# Designing a minibinder against a YbbR family protein from Aquificaceae

## The target and its site

Our target was a YbbR family protein from Aquificaceae, and the chain shown may be only one domain of it.

Target sequence: MGLRCPRETQKMLKGLLTEDIPLKLIALTVGFSLWFVVNFGTRVPVTVEKPVEILHPQQGFSYHLSVKKVKIKLLLIERLMPEDVVEGVKAYVDVRGLSEGSYTLKVQVETPFKFLAFPESVHPEYVKVKISKAPPEGDR

Against it stood a minibinder, a small designed protein of 75 residues.

Starting binder sequence: ESFEEMILRIARKVAKELEEEYGVVAEKIEFSEDGKFVELLLRPKDGSGPPEPVYVPVNPDEEEFRRMLEVFLED

Here is the predicted structure of the unmutated complex.
Amino acid sequence: MGLRCPRETQKMLKGLLTEDIPLKLIALTVGFSLWFVVNFGTRVPVTVEKPVEILHPQQGFSYHLSVKKVKIKLLLIERLMPEDVVEGVKAYVDVRGLSEGSYTLKVQVETPFKFLAFPESVHPEYVKVKISKAPPEGDR
Amino acid sequence: ESFEEMILRIARKVAKELEEEYGVVAEKIEFSEDGKFVELLLRPKDGSGPPEPVYVPVNPDEEEFRRMLEVFLED
């Protein structure tokens, strides 16, 4: 008369299935994290040349820049390099409230999404701006 | 020492250091009327030209002030 206990074996297997849910979640989390790091963790340096824009020019003044264009070194996510992000990068100097004179002004860089494109550097970092009273026909 | 005095001290120090390197003398170092810039009246030591006023943004960082002034002098 042999007694076998198939119920106890089946209960243990069911418990293993229930306990596998945390392991599957951990594996998915690790897999997603590795996938994320591989795809979005690499940044590529790209240099673009952009014209320097003058912000807040005042009526009656003429603004002369020492350089017309600057080189901006951007760190882009290699996998997500949409051309619109690069096109949205702007370089400018703010001349709000400045009177006549020769000024050293810092070139400021604006990017549409800092997550997608980090401005690492700009060359030249500073530019000379000569501000003069415009003659009657001093537009553009 | 006030903030204005600190900025002027930095400007005088930088101007003196660059005098030997670029051959210019700062005849006058003052704040601009709006207080946003330091005005430096720079004259060539060899007398090649008239003194020229230069406006550099106020900045407590001495190295940053030096770099901004050097932009004018490296022409």

The site centered on two target strands, Gly101 to Leu105 and Tyr126 to Lys130, with the loop at Leu98 to Glu100 alongside. It mixed nonpolar surface with charge: Lys106, Lys128 and Lys130 were positive, Glu125 negative.

The starting binder met it with strands 2 and 3 and helix 2. On strand 2, Phe37 lay against the target's Leu98, Tyr103 and Leu105. On strand 3, Tyr55 shared backbone hydrogen bonds with Ser102 and Thr104. Helix 2 covered Thr104, Tyr126 and Lys128.

Everything that follows, structures and outcomes alike, was computed by a structure prediction model; no experiment has tested it. Each mutant was compared with the reference, meaning the best design so far.

## Met68Phe

Met68Phe against the target: predicted unfavorable. The reference stayed as it was. Met68, on the binder's helix 2, had touched the target's Thr104 and Tyr126, and its backbone had hydrogen-bonded to Thr104. With Phe68 the model gave no placement it trusted, so there were no new contacts to read. Both side chains are nonpolar, and the old contacts alone did not explain the loss.

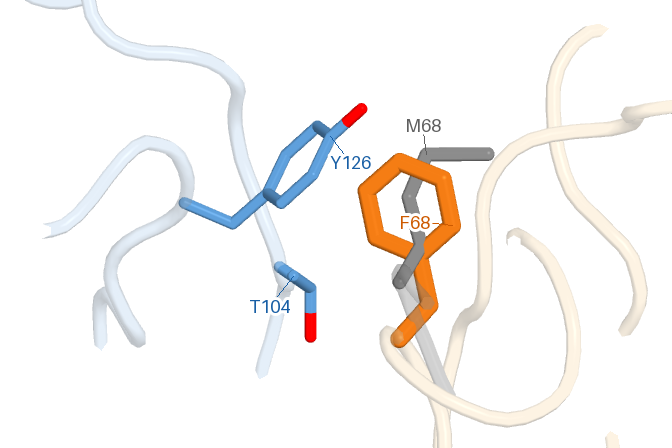
Met68Phe on the binder, old side chain gray and new one orange, with the target's Thr104 and Tyr126 in blue. Each close-up shows one of several predicted models, with close polar atoms joined by dashes; the description keeps to bonds found in a majority of the models.

## Phe37Trp, Glu52Lys and Pro53Ala

Mutant Phe37Trp, Glu52Lys, Pro53Ala versus the reference: predicted worse. The reference was kept. Phe37 had rested on the target's Leu98, Tyr103 and Leu105, while Glu52 and Pro53, on strand 3, only grazed Ser102. The mutant's pose was too uncertain to interpret. Trp is larger than Phe and may not have fitted there, but the edits came together, so none could be blamed alone.

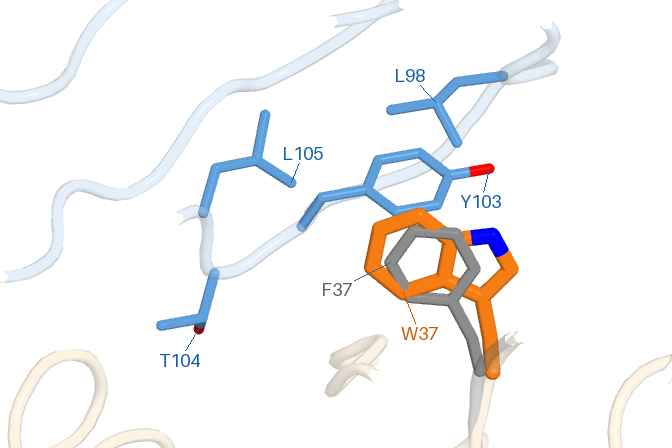
Phe37Trp beside the target's Leu98, Tyr103, Thr104 and Leu105.

## Phe37Arg, Glu64Arg and Val71Ile

Introduced into the reference, Phe37Arg, Glu64Arg and Val71Ile together produced a large loss in predicted binding to the target. None was carried forward. On helix 2, Glu64 had formed a salt bridge with the target's Lys106 and a hydrogen bond with Tyr126, and Val71 had covered Thr104, Tyr126, Val127 and Lys128. No reliable pose replaced these contacts. One likely contributor was Arg37, which put a charge where Phe37 had met the nonpolar Leu98 and Leu105.

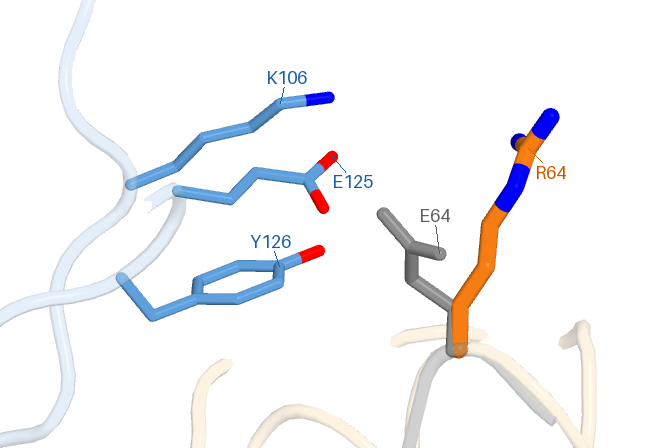
Glu64Arg, with the mutant laid onto the earlier design's pose, near the target's Lys106, Glu125 and Tyr126.

## Glu64Asn, Arg67Tyr and Met68Trp

On the matter of Glu64Asn, Arg67Tyr and Met68Trp, predicted binding suffered badly. The reference held. All three positions sit on helix 2. Glu64 had paired with the target's Lys106, Arg67 had paired with Glu125, and Met68 had lain on Thr104 and Tyr126. The model could not settle where the new side chains went. Asn and Tyr carry no charge to keep those salt bridges, which may be part of the reason.

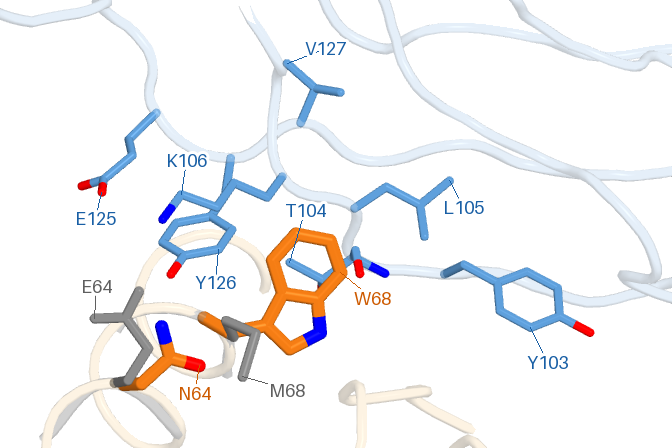
Met68Trp and Glu64Asn, with the mutant laid onto the earlier design's pose, near target residues including Thr104, Lys106, Glu125 and Tyr126.

## Asp34Val and Arg67Trp

Asp34Val with Arg67Trp against the target: predicted strongly unfavorable. Neither edit was kept. Asp34, in a binder loop, had no lasting contact with the target, whereas Arg67 had a salt bridge with Glu125 and lay on Tyr126. The mutant's interface could not be read with confidence. Trp67 had no charge to offer Glu125, a plausible cause, though Asp34Val was not tested separately.

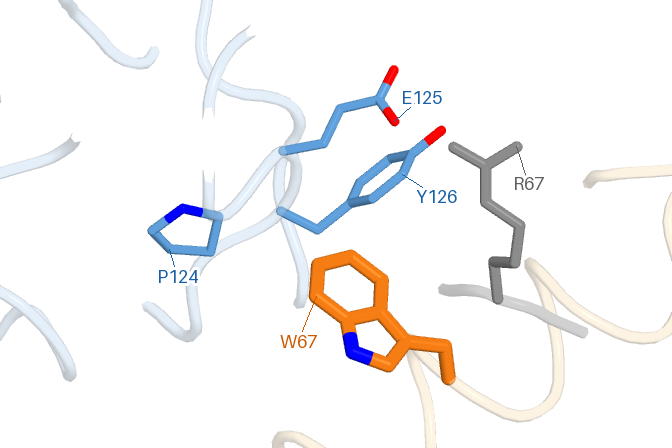
Arg67Trp near the target's Pro124, Glu125 and Tyr126.

## Tyr55Leu and Phe72Leu

Mutant Tyr55Leu, Phe72Leu versus the reference: predicted far better. Both edits were carried forward into a new reference. On strand 3, Leu55 kept the backbone hydrogen bonds with the target's Ser102 and Thr104 and still touched Tyr103, but gave up Gly101 and Ser102 as packing partners. On helix 2, Leu72 met the same residues as Phe72 had: Ser102, Tyr103, Thr104 and Lys128. The contacts did not explain so large a gain, nor say which edit brought it.

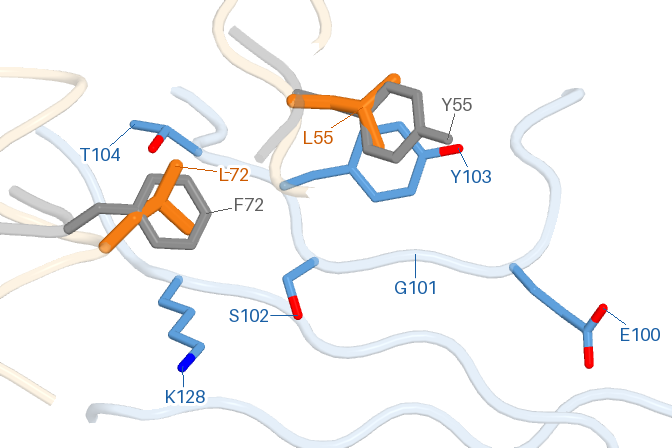
Tyr55Leu and Phe72Leu beside the target's Glu100, Gly101, Ser102, Tyr103, Thr104 and Lys128.

## Leu55Met

Introduced into the reference, Leu55Met produced no net change in predicted binding to the target. Leu55 therefore stayed. Met55 kept the backbone hydrogen bonds with the target's Ser102 and Thr104 and the same contact with Tyr103. The two side chains are both nonpolar and similar in size, which probably accounts for the tie.

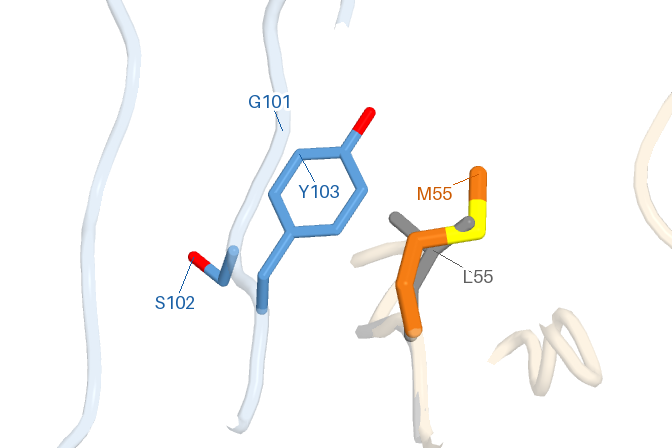
Leu55Met beside the target's Gly101, Ser102 and Tyr103.

## Pro57His

On the matter of Pro57His, predicted binding suffered badly. Pro57 remained. It sits near Tyr55's old position on strand 3, where it had packed against the target's Thr104. His57 left the model without a dependable pose. Proline's ring stiffens the backbone and histidine's does not, so lost rigidity is one possible reason.

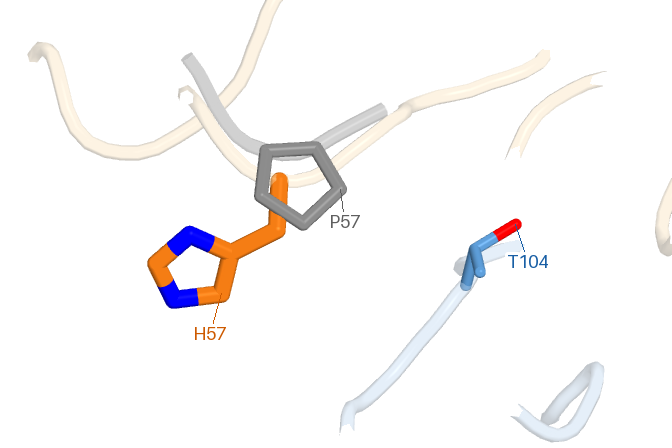
Pro57His beside the target's Thr104.

## Leu55Gly, Pro57Arg and Leu72Val

Leu55Gly, Pro57Arg and Leu72Val against the target: predicted strongly unfavorable. The reference was unchanged. Before the edits, Leu55 had covered the target's Tyr103, Pro57 had touched Thr104, and Leu72 had reached Ser102, Tyr103, Thr104 and Lys128. Nothing trustworthy could be said of the contacts afterward. Gly55 has no side chain to cover Tyr103, which may have contributed, but the edits were not separated.

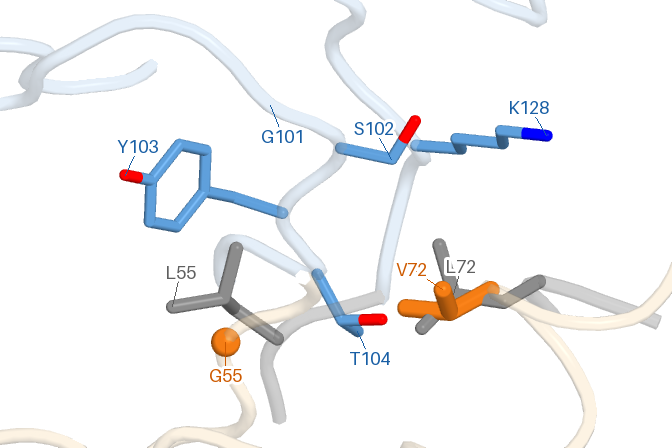
Leu72Val and Leu55Gly near the target's Gly101, Ser102, Tyr103, Thr104 and Lys128.

## Glu64Lys and Val71Gln

Mutant Glu64Lys, Val71Gln versus the reference: predicted far worse. Neither edit survived. In this reference Glu64 hydrogen-bonded with the target's Tyr126 but also sat close to Glu125, a like charge. Val71 lay on Thr104, Tyr126, Val127 and Lys128. The mutant had no well-defined pose. Gln71 put a polar side chain where a nonpolar one had packed, a possible factor that this paired test could not isolate.

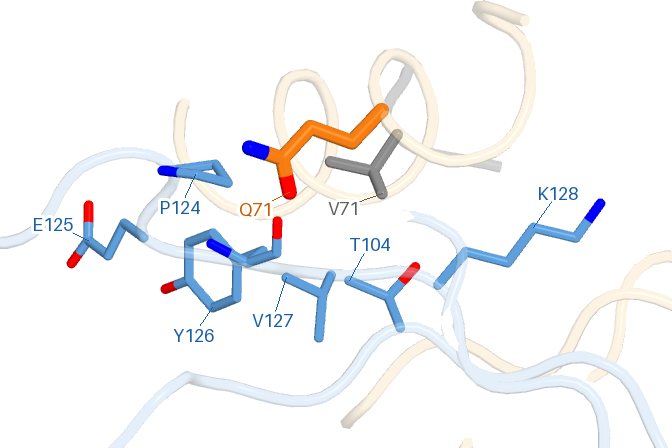
Val71Gln, with the mutant laid onto the earlier design's pose, near target residues including Thr104, Tyr126, Val127 and Lys128.

## Arg67Phe

Introduced into the reference, Arg67Phe produced a large loss in predicted binding to the target. Arg67 was retained. It had held a salt bridge with the target's Glu125 from helix 2, and the model found no convincing arrangement for Phe67. This edit stood alone, so the loss belonged to it. Phe cannot pair with Glu125's charge, the simplest inference.

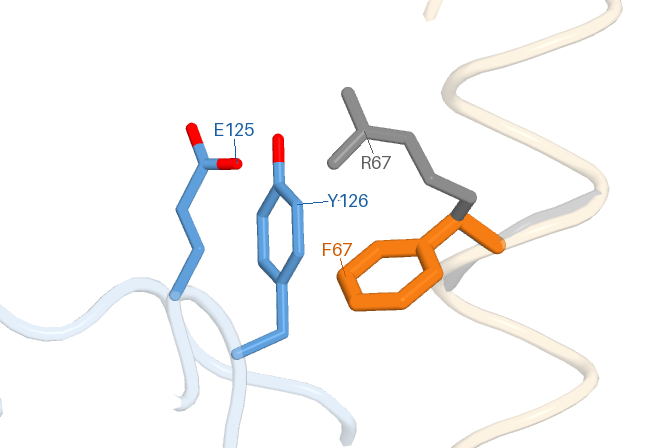
Arg67Phe, with the mutant laid onto the earlier design's pose, near the target's Glu125 and Tyr126.

## Leu55Ala, Pro57Gly and Met68Phe

On the matter of Leu55Ala, Pro57Gly and Met68Phe, predicted binding suffered badly. The reference carried on intact. Leu55 had covered the target's Tyr103, Pro57 had met Thr104, and Met68 had touched Thr104 and Tyr126. Their replacements had no confidently placed contacts. Ala55 and Gly57 offer less side chain to cover the target, perhaps part of the problem, though the shares could not be divided.

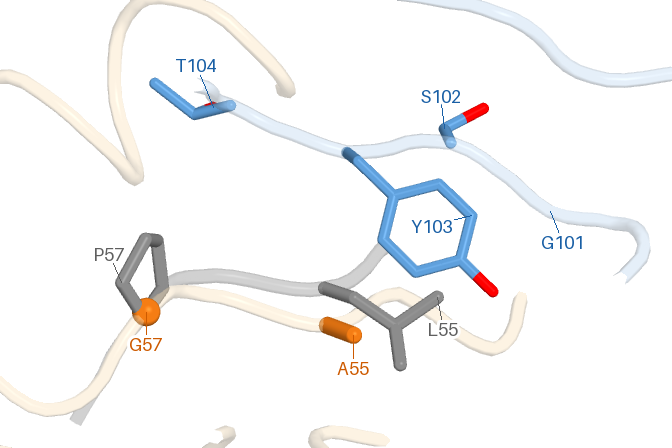
Leu55Ala and Pro57Gly near the target's Gly101, Ser102, Tyr103 and Thr104.

## Leu55Tyr

Leu55Tyr against the target: predicted favorable. It was carried forward as the new reference. Tyr55 kept the backbone hydrogen bonds with the target's Ser102 and Thr104, stayed on Tyr103 and added contact with Gly101. Its larger aromatic side chain probably covered more of the target.

This restored the starting residue, leaving Phe72Leu as the only difference from the starting design. So Phe72Leu by itself accounted for a predicted gain over that design.

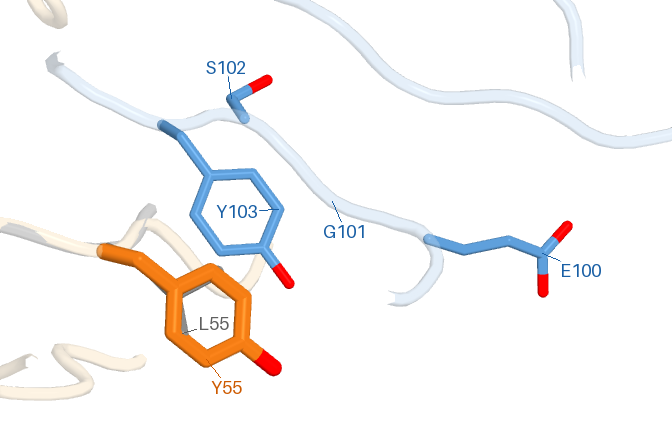
Leu55Tyr beside the target's Glu100, Gly101, Ser102 and Tyr103.

## Pro57Arg

Mutant Pro57Arg versus the reference: predicted far worse. Pro57 stayed in place. Where proline had packed on the target's Thr104, Arg57 made no lasting contact with the target at all. Exchanging a compact nonpolar residue for a long charged one probably cost that packing, and here the edit was tested by itself.

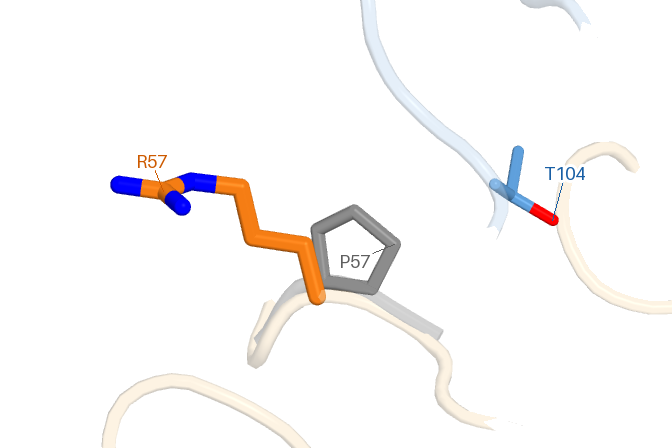
Pro57Arg beside the target's Thr104.

## Glu39Lys, Met68Phe and Val71Ile

Introduced into the reference, Glu39Lys, Met68Phe and Val71Ile together produced a gain in predicted binding to the target. All three were carried forward. Phe68 kept Met68's contacts with the target's Thr104 and Tyr126, including the backbone hydrogen bond to Thr104. Ile71 stayed on Tyr126 and Lys128 but left Val127. Lys39, on strand 2, touched nothing steadily, as Glu39 had before it.

Elsewhere, backbone hydrogen bonds appeared from Pro53 to Ser102 and from Leu72 to Lys128, which may have helped. Arg67 lost its salt bridge with Glu125, so that bond was not essential in this setting. Credit could not be divided among the edits.

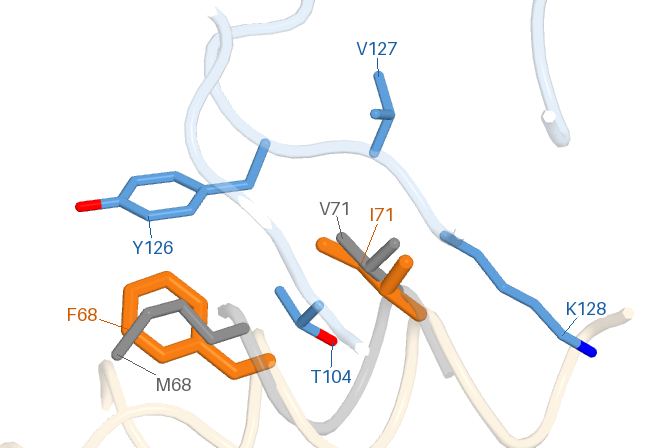
Val71Ile and Met68Phe beside the target's Thr104, Tyr126, Val127 and Lys128.

## Phe37Arg

On the matter of Phe37Arg, predicted binding suffered. Phe37 was kept. It had packed on the target's Leu98, Tyr103 and Leu105; Arg37 instead lay against Val86, in a different overall pose. A charged side chain suits that nonpolar contact poorly, which may be why the original arrangement was lost.

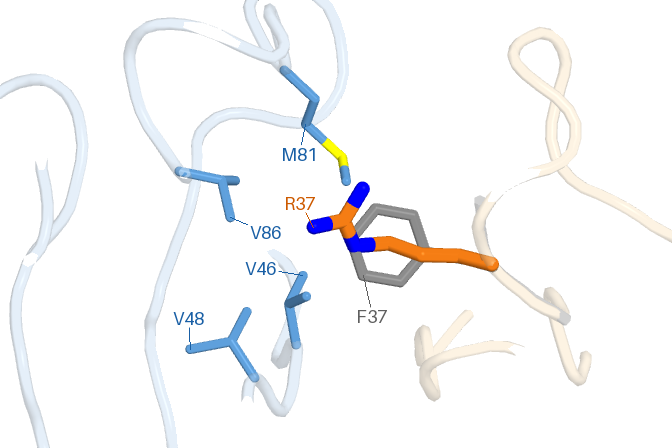
Phe37Arg, with the old binder laid onto the new pose, near the target's Val46, Val48, Met81 and Val86.

## Glu52Lys and Tyr55Ser

Glu52Lys with Tyr55Ser against the target: predicted strongly unfavorable. The reference was not replaced. Tyr55 had hydrogen-bonded with the target's Ser99 and packed on Gly101 and Tyr103. Ser55 kept the backbone hydrogen bonds with Ser102 and Thr104 and some contact with Tyr103, but lost the rest, and the pose shifted. Glu52 had only brushed Lys130, and Lys52 made no steady contact. Serine's small side chain probably covered too little, though the edits were tested together.

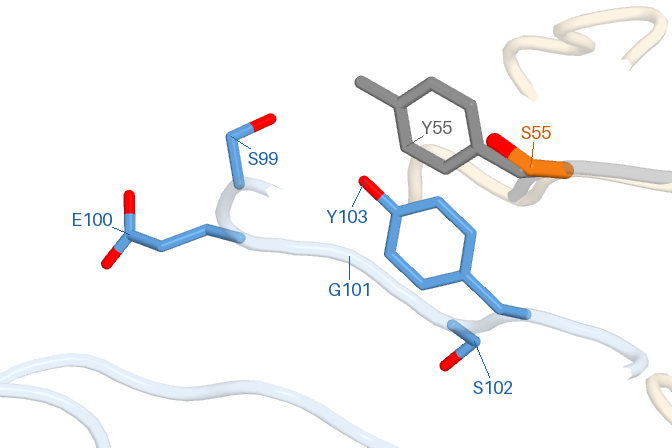
Tyr55Ser beside the target's Ser99, Glu100, Gly101, Ser102 and Tyr103.

## The final design

The overall best was the reference carrying Glu39Lys, Met68Phe, Val71Ile and Phe72Leu. It was predicted to bind far better than the starting design, with a confidently modelled interface.

Final binder sequence: ESFEEMILRIARKVAKELEEEYGVVAEKIEFSEDGKFVKLLLRPKDGSGPPEPVYVPVNPDEEEFRRFLEILLED

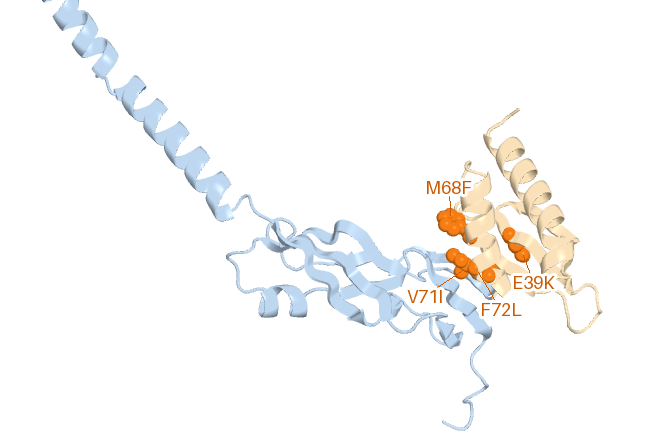
The whole final complex, target pale blue and binder pale orange, with the side chains that differ from the start as orange spheres.

## What this target wants from a binder

The predictions favor a nonpolar aromatic at binder position 37, against the target's Leu98, Tyr103 and Leu105. Arg there lost on its own, and Trp lost in company.

At 55 they favor Tyr, which outdid Leu; Met merely matched Leu. Gly, Ala and Ser appeared only in losing combinations. Backbone hydrogen bonds to Ser102 and Thr104 persisted even with Ser55, so they were not sufficient. Pro57 is best left alone: His and Arg each lost heavily.

On helix 2, position 72 favors Leu over Phe, facing Ser102 through Thr104 and Lys128. Position 71 favors a nonpolar side chain, Val or Ile, although Gln was never tested separately. Phe68 is a matter of context: it lost beside Phe72 and Val71, yet belonged to a winning set with Leu72, Ile71 and Lys39.

Charge calls for more caution. Replacing Arg67 with Phe lost heavily, yet the best design lacked its salt bridge with Glu125. Changes at Glu64 lost only in combinations. The safest reading is to keep both residues, avoid placing charge at 37 or 57, and avoid shrinking the side chain at 55.